# Fitting a minibinder to a nematode Kunitz domain

A phenylalanine sits on a short helix of this target, with a proline and a leucine just before it and a run of lysines and arginine just after. What should a binder offer a greasy ring in such positively charged surroundings? The target is a BPTI/Kunitz inhibitor domain-containing protein from Meloidogyne, and the binder is a helical miniprotein of 86 residues. Every structure here is computed, and the effect of each substitution is inferred from those predictions rather than measured.

The target sequence: MNSSHSEDREGHSQTTGSPTLFKKRCQKDKDEGNSDCNKPHPTDSWWYAKADKECKSFKYKGCGGNNNRFKSKSLCEKACKKK

The starting binder: PLEEELSENNITGEQLYQAAKAYIREIAEEDNGGLITRAELEGFFNQILSVIRTEGSVDAVMGVVDDIVMEIDAIAEARRRALAAQ

Modelled complex:
Amino acid sequence: MNSSHSEDREGHSQTTGSPTLFKKRCQKDKDEGNSDCNKPHPTDSWWYAKADKECKSFKYKGCGGNNNRFKSKSLCEKACKKK
Amino acid sequence: PLEEELSENNITGEQLYQAAKAYIREIAEEDNGGLITRAELEGFFNQILSVIRTEGSVDAVMGVVDDIVMEIDAIAEARRRALAAQ
């Protein structure tokens, strides 16, 4: 049994889930992080509030967190509000 | 290696690379209409690939993608201003 004779299995839209993959960051809760690393870098940041469908600012504590965090409102809107 | 799963939910490096490329292409072509050259776009793709190979994390790739979007916006804005000055 050494040959596979099959038709093309083209999972046409599944292999290009690029917007869905990047939209996963938009589904996470706000995570302000912590100060528990060697050099915390607290900064004003932005996150996508899915319940409100808008980007909101928050003060990131400098360490940890999740990737629903952006350096600017524009970045957040491009990633999470763009269709 | 691109075929290994990264830290976030069964996402391989290849899937992440293709997702990041598609997103960057969308930003460059749909949002900044022709102001970003193909050569520049390919350079951004190589930058993403390098981060996947050296860092191997979804977070690192999201970070470099955010940096690239900022760079695309800056390049496009400078070129729009130069065209308006002619």

That phenylalanine is the target's F22. The binder approaches it with helices 1 and 3, and its N-terminal loop runs alongside. Each mutant is built on the best design so far, the current lead, and compared with it.

## The target's F22 and its charged neighbours

What happens if we change A to N at position 19 and M to F at position 62? The alanine rests on the target's S18, and the methionine on its F22 and R25.

The mutant is expected to be a stronger binder and becomes the current lead. The asparagine packs on the target's P19, L21 and F22 and hydrogen bonds to the backbone of T20 and L21. The new ring lies against the target's L21, F22, R25 and N67. Nearby, binder A22 and Y23 reach target P19 and binder E26 pairs with target K23, though binder D59 loses its hydrogen bond to target N67. Backbone bonding and broader hydrophobic contact could both contribute.

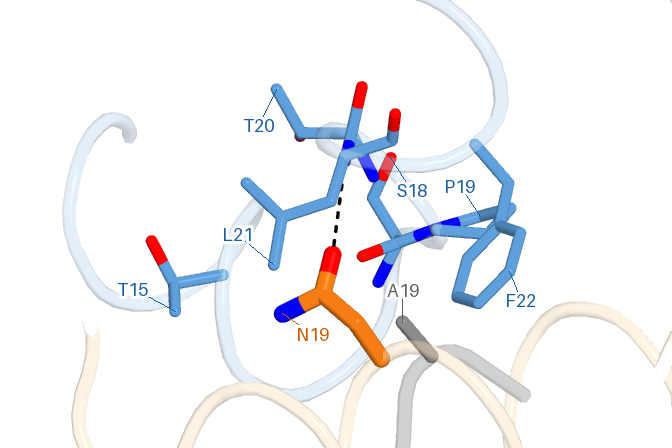
A to N at position 19 beside the target's S18, P19, T20, L21 and F22, with the old side chain gray, the new one orange and target residues blue. These views use one predicted model apiece and draw its polar contacts as dashes; only those that persist from model to model count as bonds in the text.

How about E to N at position 5 with M to E at position 70? The glutamate has no regular partner, while the methionine lies on the target's K71 and L75.

The calculation favors this pair, and both are carried forward. Binder E70 keeps the contact with target L75 and forms a salt bridge with K71, while N5 remains unengaged. Glutamate has a short carbon stem for packing and a charged tip for the lysine, a plausible explanation, though position 5 may also play a part.

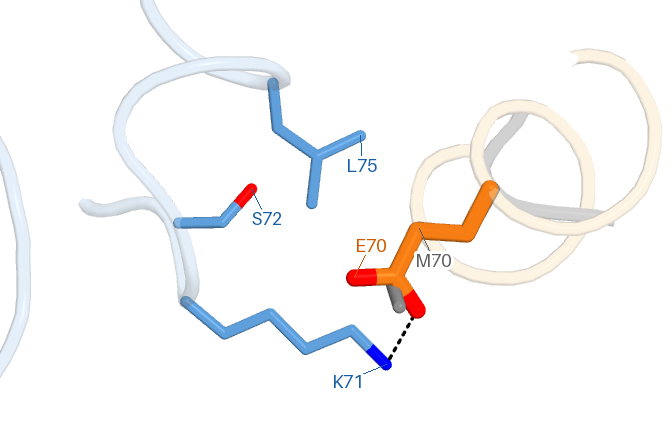
M to E at position 70, near the target's K71, S72 and L75.

Suppose we try A to Y at position 22 and D to I at position 66? The alanine sits against the target's P19, and the aspartate forms a salt bridge with its R25 while touching L75.

This is predicted to weaken binding greatly, so the lead stays. No reliable complex emerges, leaving no new contacts to inspect. Isoleucine cannot pair with arginine, and tyrosine may be too large for the alanine's place.

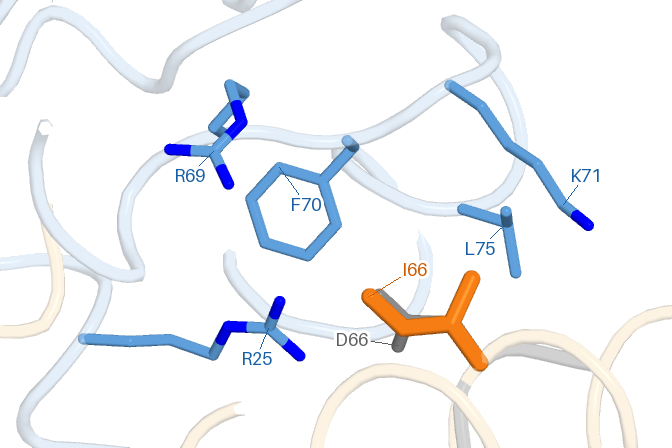
D to I at position 66, overlaid on the lead's pose near the target's R25, K71 and L75.

What do we get from N to D at position 9, A to M at position 22, E to A at position 26 and E to M at position 30? Of the old residues, A22 touches the target's P19 and E26 pairs with its K23; the others have no consistent partner.

We get a mutant expected to bind more weakly, and set it aside. Binder M22 only grazes target P19, binder Y23 leaves that proline, and neither A26 nor M30 engages the target. There are gains: binder D9 pairs with target K24, L16 packs on target L21, and Y23 bonds to the backbone of target A79. Apparently these do not repay the losses around the target's P19 and K23.

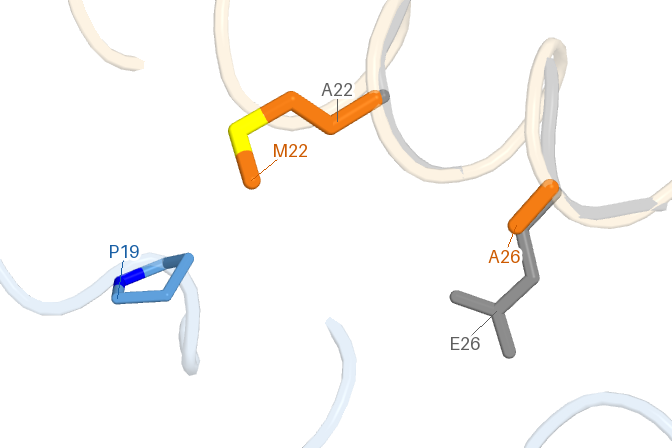
A to M at position 22 and E to A at position 26, with the old binder overlaid on the new pose near the target's P19.

And A to D at position 22 with D to N at position 66? Again the old residues are the alanine on the target's P19 and the aspartate on its R25 and L75.

The calculation strongly disfavors the mutant and cannot place it with any certainty. Asparagine keeps roughly the shape of aspartate but lacks its charge, while position 22 now presents a charge to a nonpolar ring. Either could be responsible.

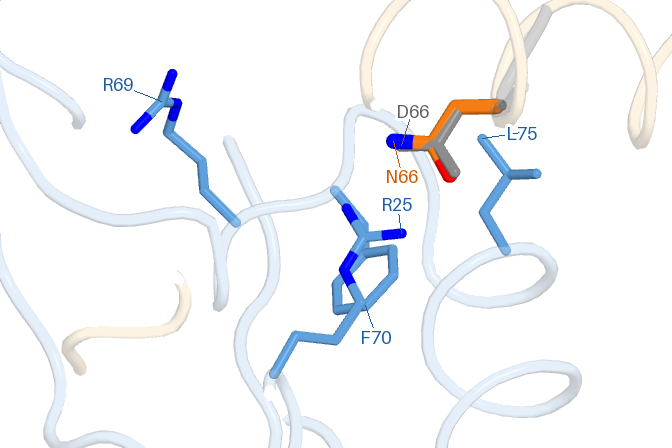
D to N at position 66, overlaid on the lead's pose near the target's R25, F70 and L75.

What about E to D at position 26 and D to S at position 31? In the current lead, the glutamate pairs with the target's K23, and the aspartate with its K78 and K82.

Weaker binding is predicted, and neither substitution is kept. Binder D26 finds no lasting contact, and S31 merely brushes target K78. Aspartate is one carbon shorter than glutamate and serine is neutral, so the likely lesson is that these salt bridges need both reach and charge.

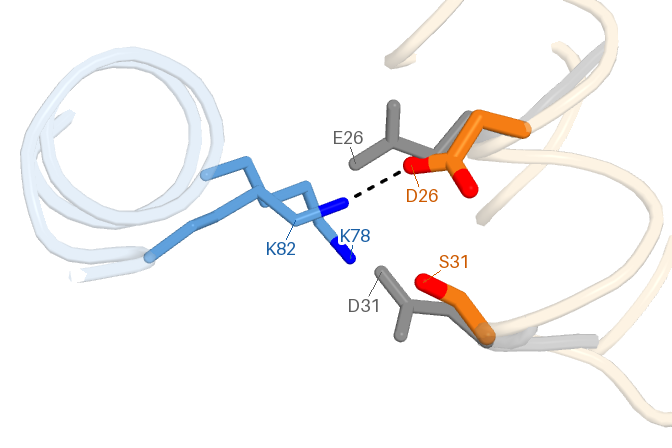
E to D at position 26 and D to S at position 31, with the old binder overlaid on the new pose near the target's K78 and K82.

## Along the binder's helices

Where do we land with L to M at position 16, V to M at position 61, F to I at position 62 and D to Q at position 67? Binder L16 and V61 skim the target's L21 and F22, respectively. Binder F62 covers the target's L21, F22, R25 and N67, and D67 pairs with its K71.

This mutant is expected to be a much weaker binder. The pose shifts, and although binder M61 now packs on target L21 and F22, I62 retains only target N67. Binder M16 still hardly reaches target L21, Q67 has no partner, and A22 and E26 lose theirs. A short, branched isoleucine probably cannot fill in for the ring, but the lost salt bridges may matter too.

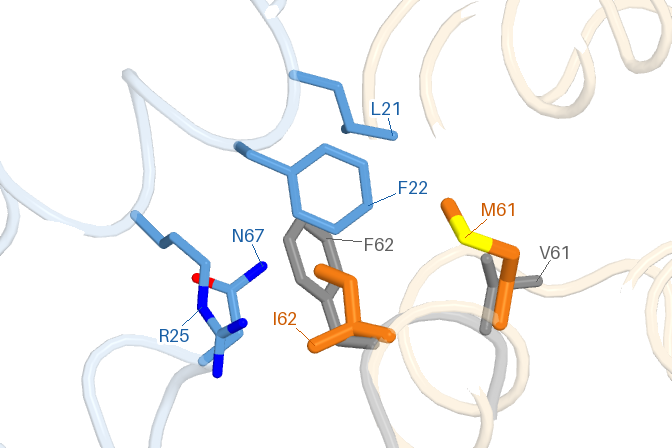
F to I at position 62 and V to M at position 61, with the target's L21, F22, R25 and N67.

What follows from L to F at position 16 and D to W at position 73? The leucine is at the edge of the target's L21, and the aspartate forms a salt bridge with its K78.

The pair is heavily disfavored by the calculation. Binder F16 packs on target L21 and F22, binder N9 reaches target L21, and W73 lies on target K78. Yet that lysine loses its salt bridges to both position 73 and binder D31. Added packing seems a poor exchange for charge pairing here, although the ring at position 16 could carry its own cost.

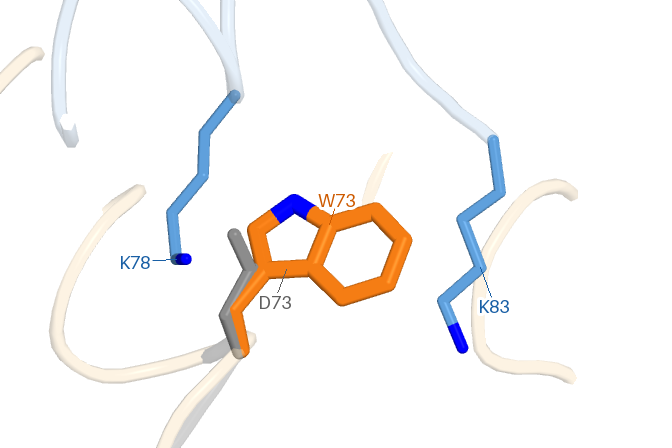
D to W at position 73, with the old binder overlaid on the new pose near the target's K78 and K83.

How does E to R at position 14 fare alongside D to N at position 66? The glutamate has no regular target contact; the aspartate is the partner of the target's R25 and L75.

Predicted binding is much weaker. The binder adopts a different pose, in which its new asparagine bonds to the backbone of target G65 and packs on target N66, while R14 stays unengaged. This asparagine has now fared badly with different companions, which suggests that the charge facing target R25 helps set the pose.

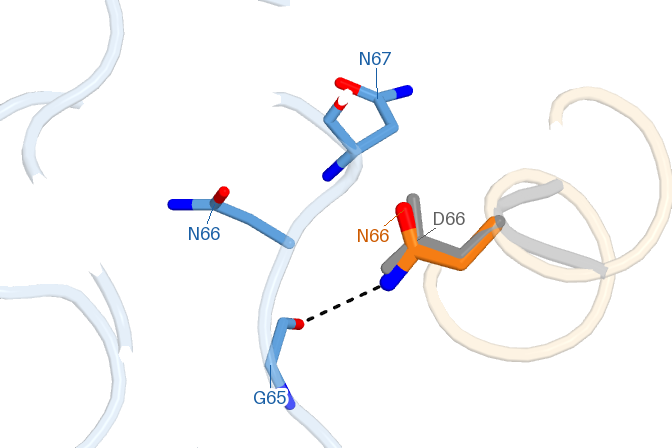
D to N at position 66, with the old binder overlaid on the new pose near the target's G65, N66 and N67.

## The N-terminal loop and the helices beside it

What would you expect from I to V at position 11 and A to P at position 22? The isoleucine packs on the target's L21 and the alanine on its P19.

The calculation disfavors this mutant by a wide margin. Neither new residue holds a contact, and binder Y23 also lets go of target P19. Proline lacks the backbone NH that a helix needs, so it may distort helix 1 where it meets the target.

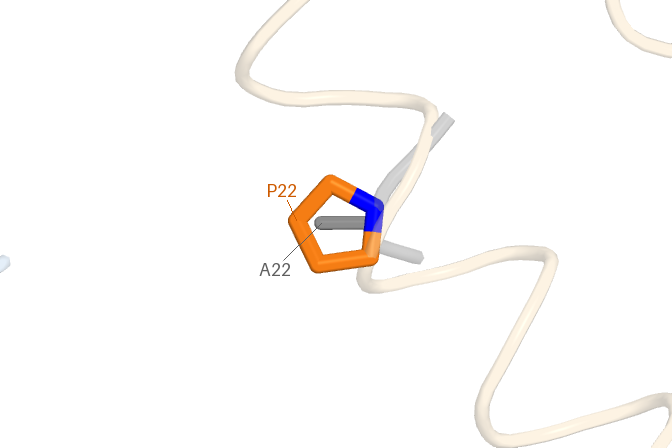
A to P at position 22, with the old binder overlaid on the new pose and no target residue close enough to draw.

Now what of I to V at position 11, G to P at position 13, Q to N at position 18 and V to A at position 64? Only the isoleucine has a steady contact, with the target's L21.

These substitutions are predicted to strengthen binding, and all pass into the new lead. Binder V11 keeps the contact with target L21, which points toward the proline at position 22 as the previous mutant's problem. The other new residues stay off the target. Farther along the loop, however, binder E3 packs on and hydrogen bonds to target T20, and E4 makes a backbone hydrogen bond to target K24. Proline near the start of a helix is often well tolerated and might help position the loop, but the contacts do not tell us which substitution is responsible.

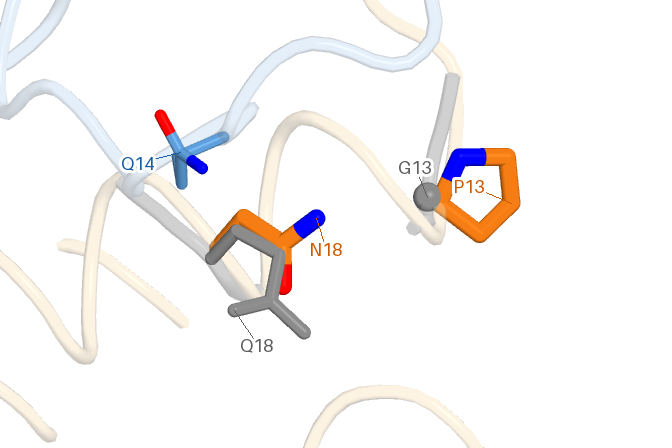
Q to N at position 18 and G to P at position 13, with the target's Q14.

What comes of E to F at position 8 and F to Y at position 62? The glutamate pairs with the target's K28, and the phenylalanine spans its L21, F22, R25 and N67.

A far weaker binder is expected, so the lead is unchanged. Binder F8 lies on target N66 and N67. The tyrosine hydrogen bonds to target N67 and the backbone of L21, and packs on F22 and N67 but no longer on R25. Binder D59 gains a salt bridge with target R69, while E3 and L6 lose their holds on target T20 and K24. The new bonds may not make up for the loosened loop.

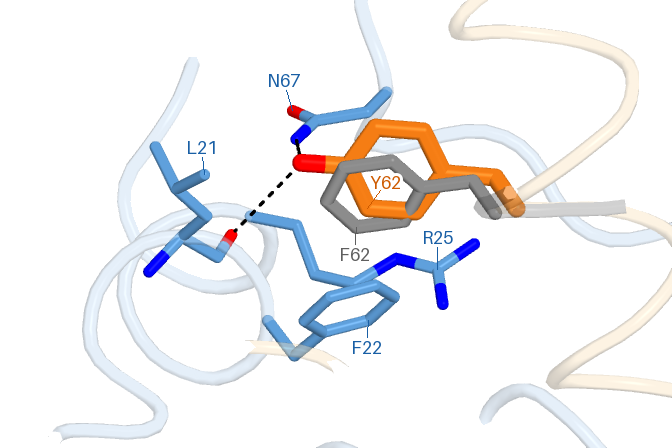
F to Y at position 62, among the target's L21, F22, R25 and N67.

Consider L to M at position 16 with V to I at position 69: which way does it go? The leucine just reaches the target's L21, and the valine packs on its L75 and K78.

The calculation disfavors it. Binder I69 keeps the same partners and M16 packs on target L21 and F22, but binder E3 and E4 lose their contacts with target T20 and K24. Perhaps the altered packing displaces the loop; the local contacts alone do not explain the result.

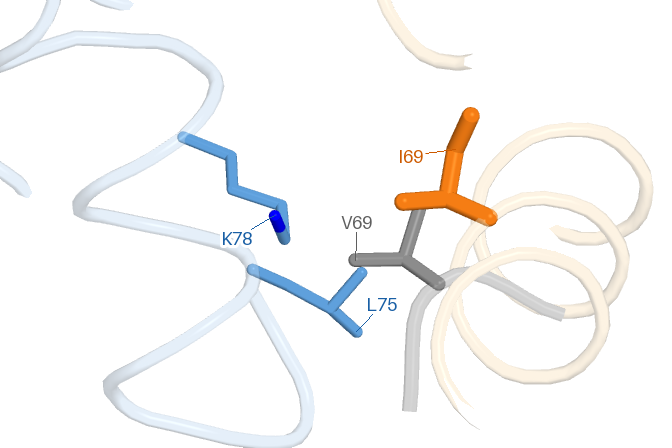
V to I at position 69, against the target's L75 and K78.

What if we make E to P at position 8, L to I at position 16, N to H at position 19 and A to Q at position 22? Binder E8 pairs with target K28, and L16 grazes target L21. Binder N19 packs on the target's P19, L21 and F22 and bonds to the backbone of T20 and L21, while A22 nestles against the target's G17, S18 and P19.

Together they are predicted to weaken binding sharply. The pose moves, binder P8 has no partner, and I16 only skims target F22. Binder H19 packs on target T20 and F22 and keeps the backbone bond to L21 alone, while Q22 rests on target T20. The contacts of binder E3 and E4 vanish too. Larger side chains at positions 19 and 22 may spoil a close fit.

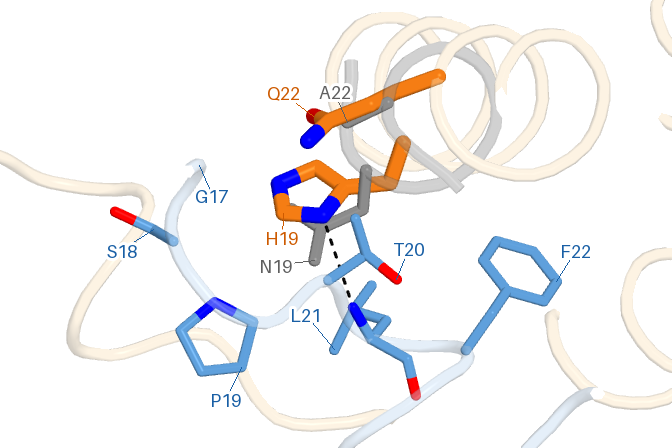
N to H at position 19 and A to Q at position 22, along the target's stretch from G17 to F22.

What is the effect of N to E at position 5 and L to T at position 6? The asparagine lightly touches the target's K24, and the leucine packs on its L21 and makes a backbone hydrogen bond to K24.

The mutant is expected to be a weaker binder and is dropped. Neither new residue stays on the target, and binder E3 and E4 come away as well. The leucine may anchor the loop in a way that the smaller, more polar threonine cannot.

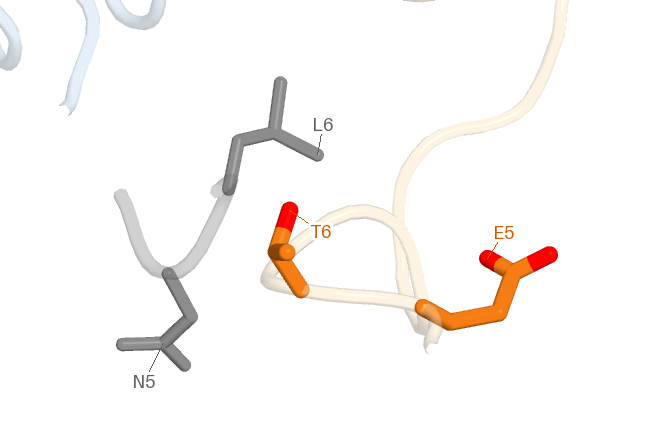
L to T at position 6 and N to E at position 5, with the old binder overlaid on the new pose and no target residue within drawing distance.

## Facing the target's F22, L75 and K78

How does the interface respond to A to L at position 20, E to Y at position 30, V to F at position 65 and D to E at position 66? Binder A20 and V65 both pack on the target's F22, E30 is unengaged, and D66 meets the target's R25 and L75.

Predicted binding falls steeply, and no dependable pose is found. Larger residues may crowd the target's F22. Glutamate preserves the charge at position 66 but changes its reach, and we cannot separate that effect from the others.

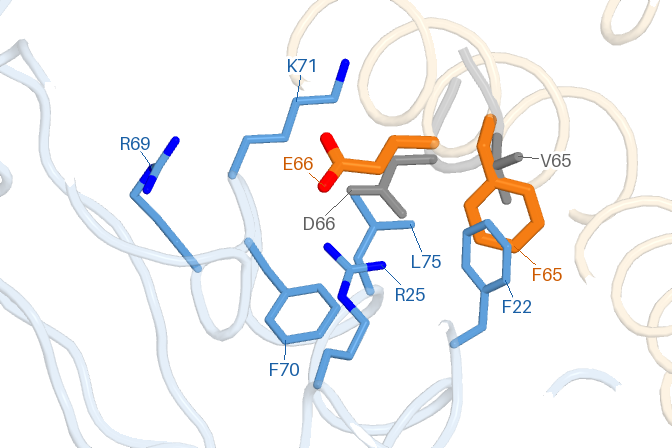
D to E at position 66 and V to F at position 65, overlaid on the lead's pose near the target's F22, R25 and L75.

And what about L to K at position 16, I to Y at position 27, V to E at position 69 and E to S at position 70? Binder L16 borders target L21, I27 packs on target K78, V69 on target L75 and K78, and E70 touches target L75 while pairing with K71.

The calculation strongly disfavors this mutant, again without settling on a pose. Charges replace hydrophobic side chains at positions 16 and 69, and position 70 loses its acid, so both packing and charge pairing probably suffer.

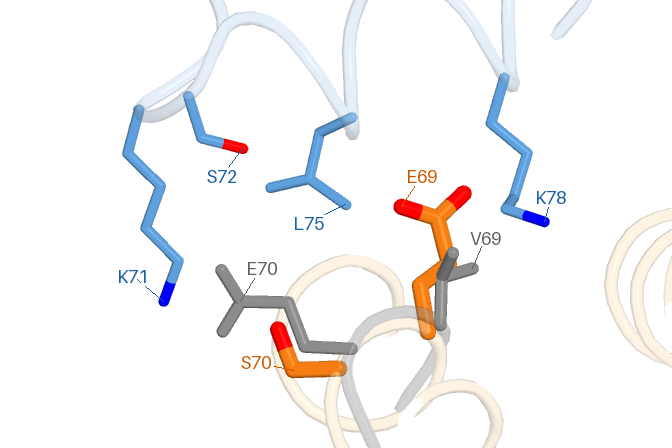
V to E at position 69 and E to S at position 70, overlaid on the lead's pose near the target's K71, L75 and K78.

## What this target asks of a binder

The best design overall is the lead that gained valine at position 11. Relative to the start it carries N5, V11, P13, N18, N19, F62, A64 and E70. It is predicted to bind far more strongly than the starting binder, with a confidently modelled interface.

Its sequence: PLEENLSENNVTPEQLYNNAKAYIREIAEEDNGGLITRAELEGFFNQILSVIRTEGSVDAVFGAVDDIVEEIDAIAEARRRALAAQ

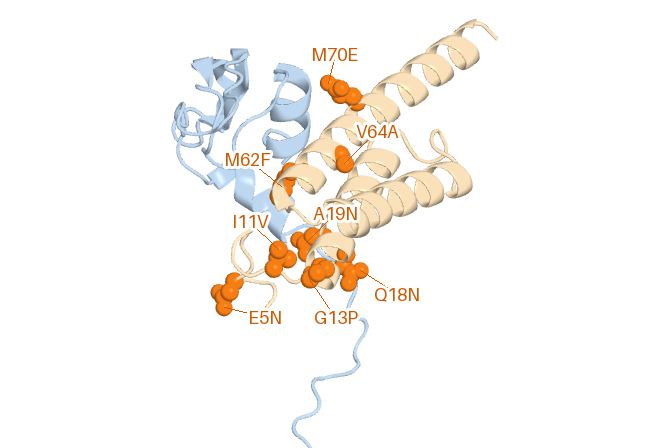
The final complex, with the target pale blue, the binder pale orange and the side chains that differ from the start as orange spheres.

Because substitutions came in groups, the lessons for individual positions are inferences. The predictions favor a snug hydrophobic enclosure for the target's L21 and F22, built from binder F62, Y23 and the compact A20 and V65. Beside it, they favor asparagine at position 19 to bond with the target's backbone and alanine at position 22 to fit against its P19. Binder I27 and V69 supply nonpolar packing around the target's L75 and K78.

Around this core, the predictions favor acids that reach the target's basic residues: binder D66 to R25, E26 to K23, E8 to K28, D67 and E70 to K71, and D31 and D73 to K78. They also favor an N-terminal loop that lies on the target, with binder L6 and V11 on target L21 and hydrogen bonds to target T20 and K24.

Every mutant that replaces binder L16, A22 or D66, or exchanges F62 for another residue, is disfavored. The predictions likewise argue against trading salt bridges for bulk, putting proline in the middle of helix 1, and gaining local contacts at the cost of the loop's hold on the target.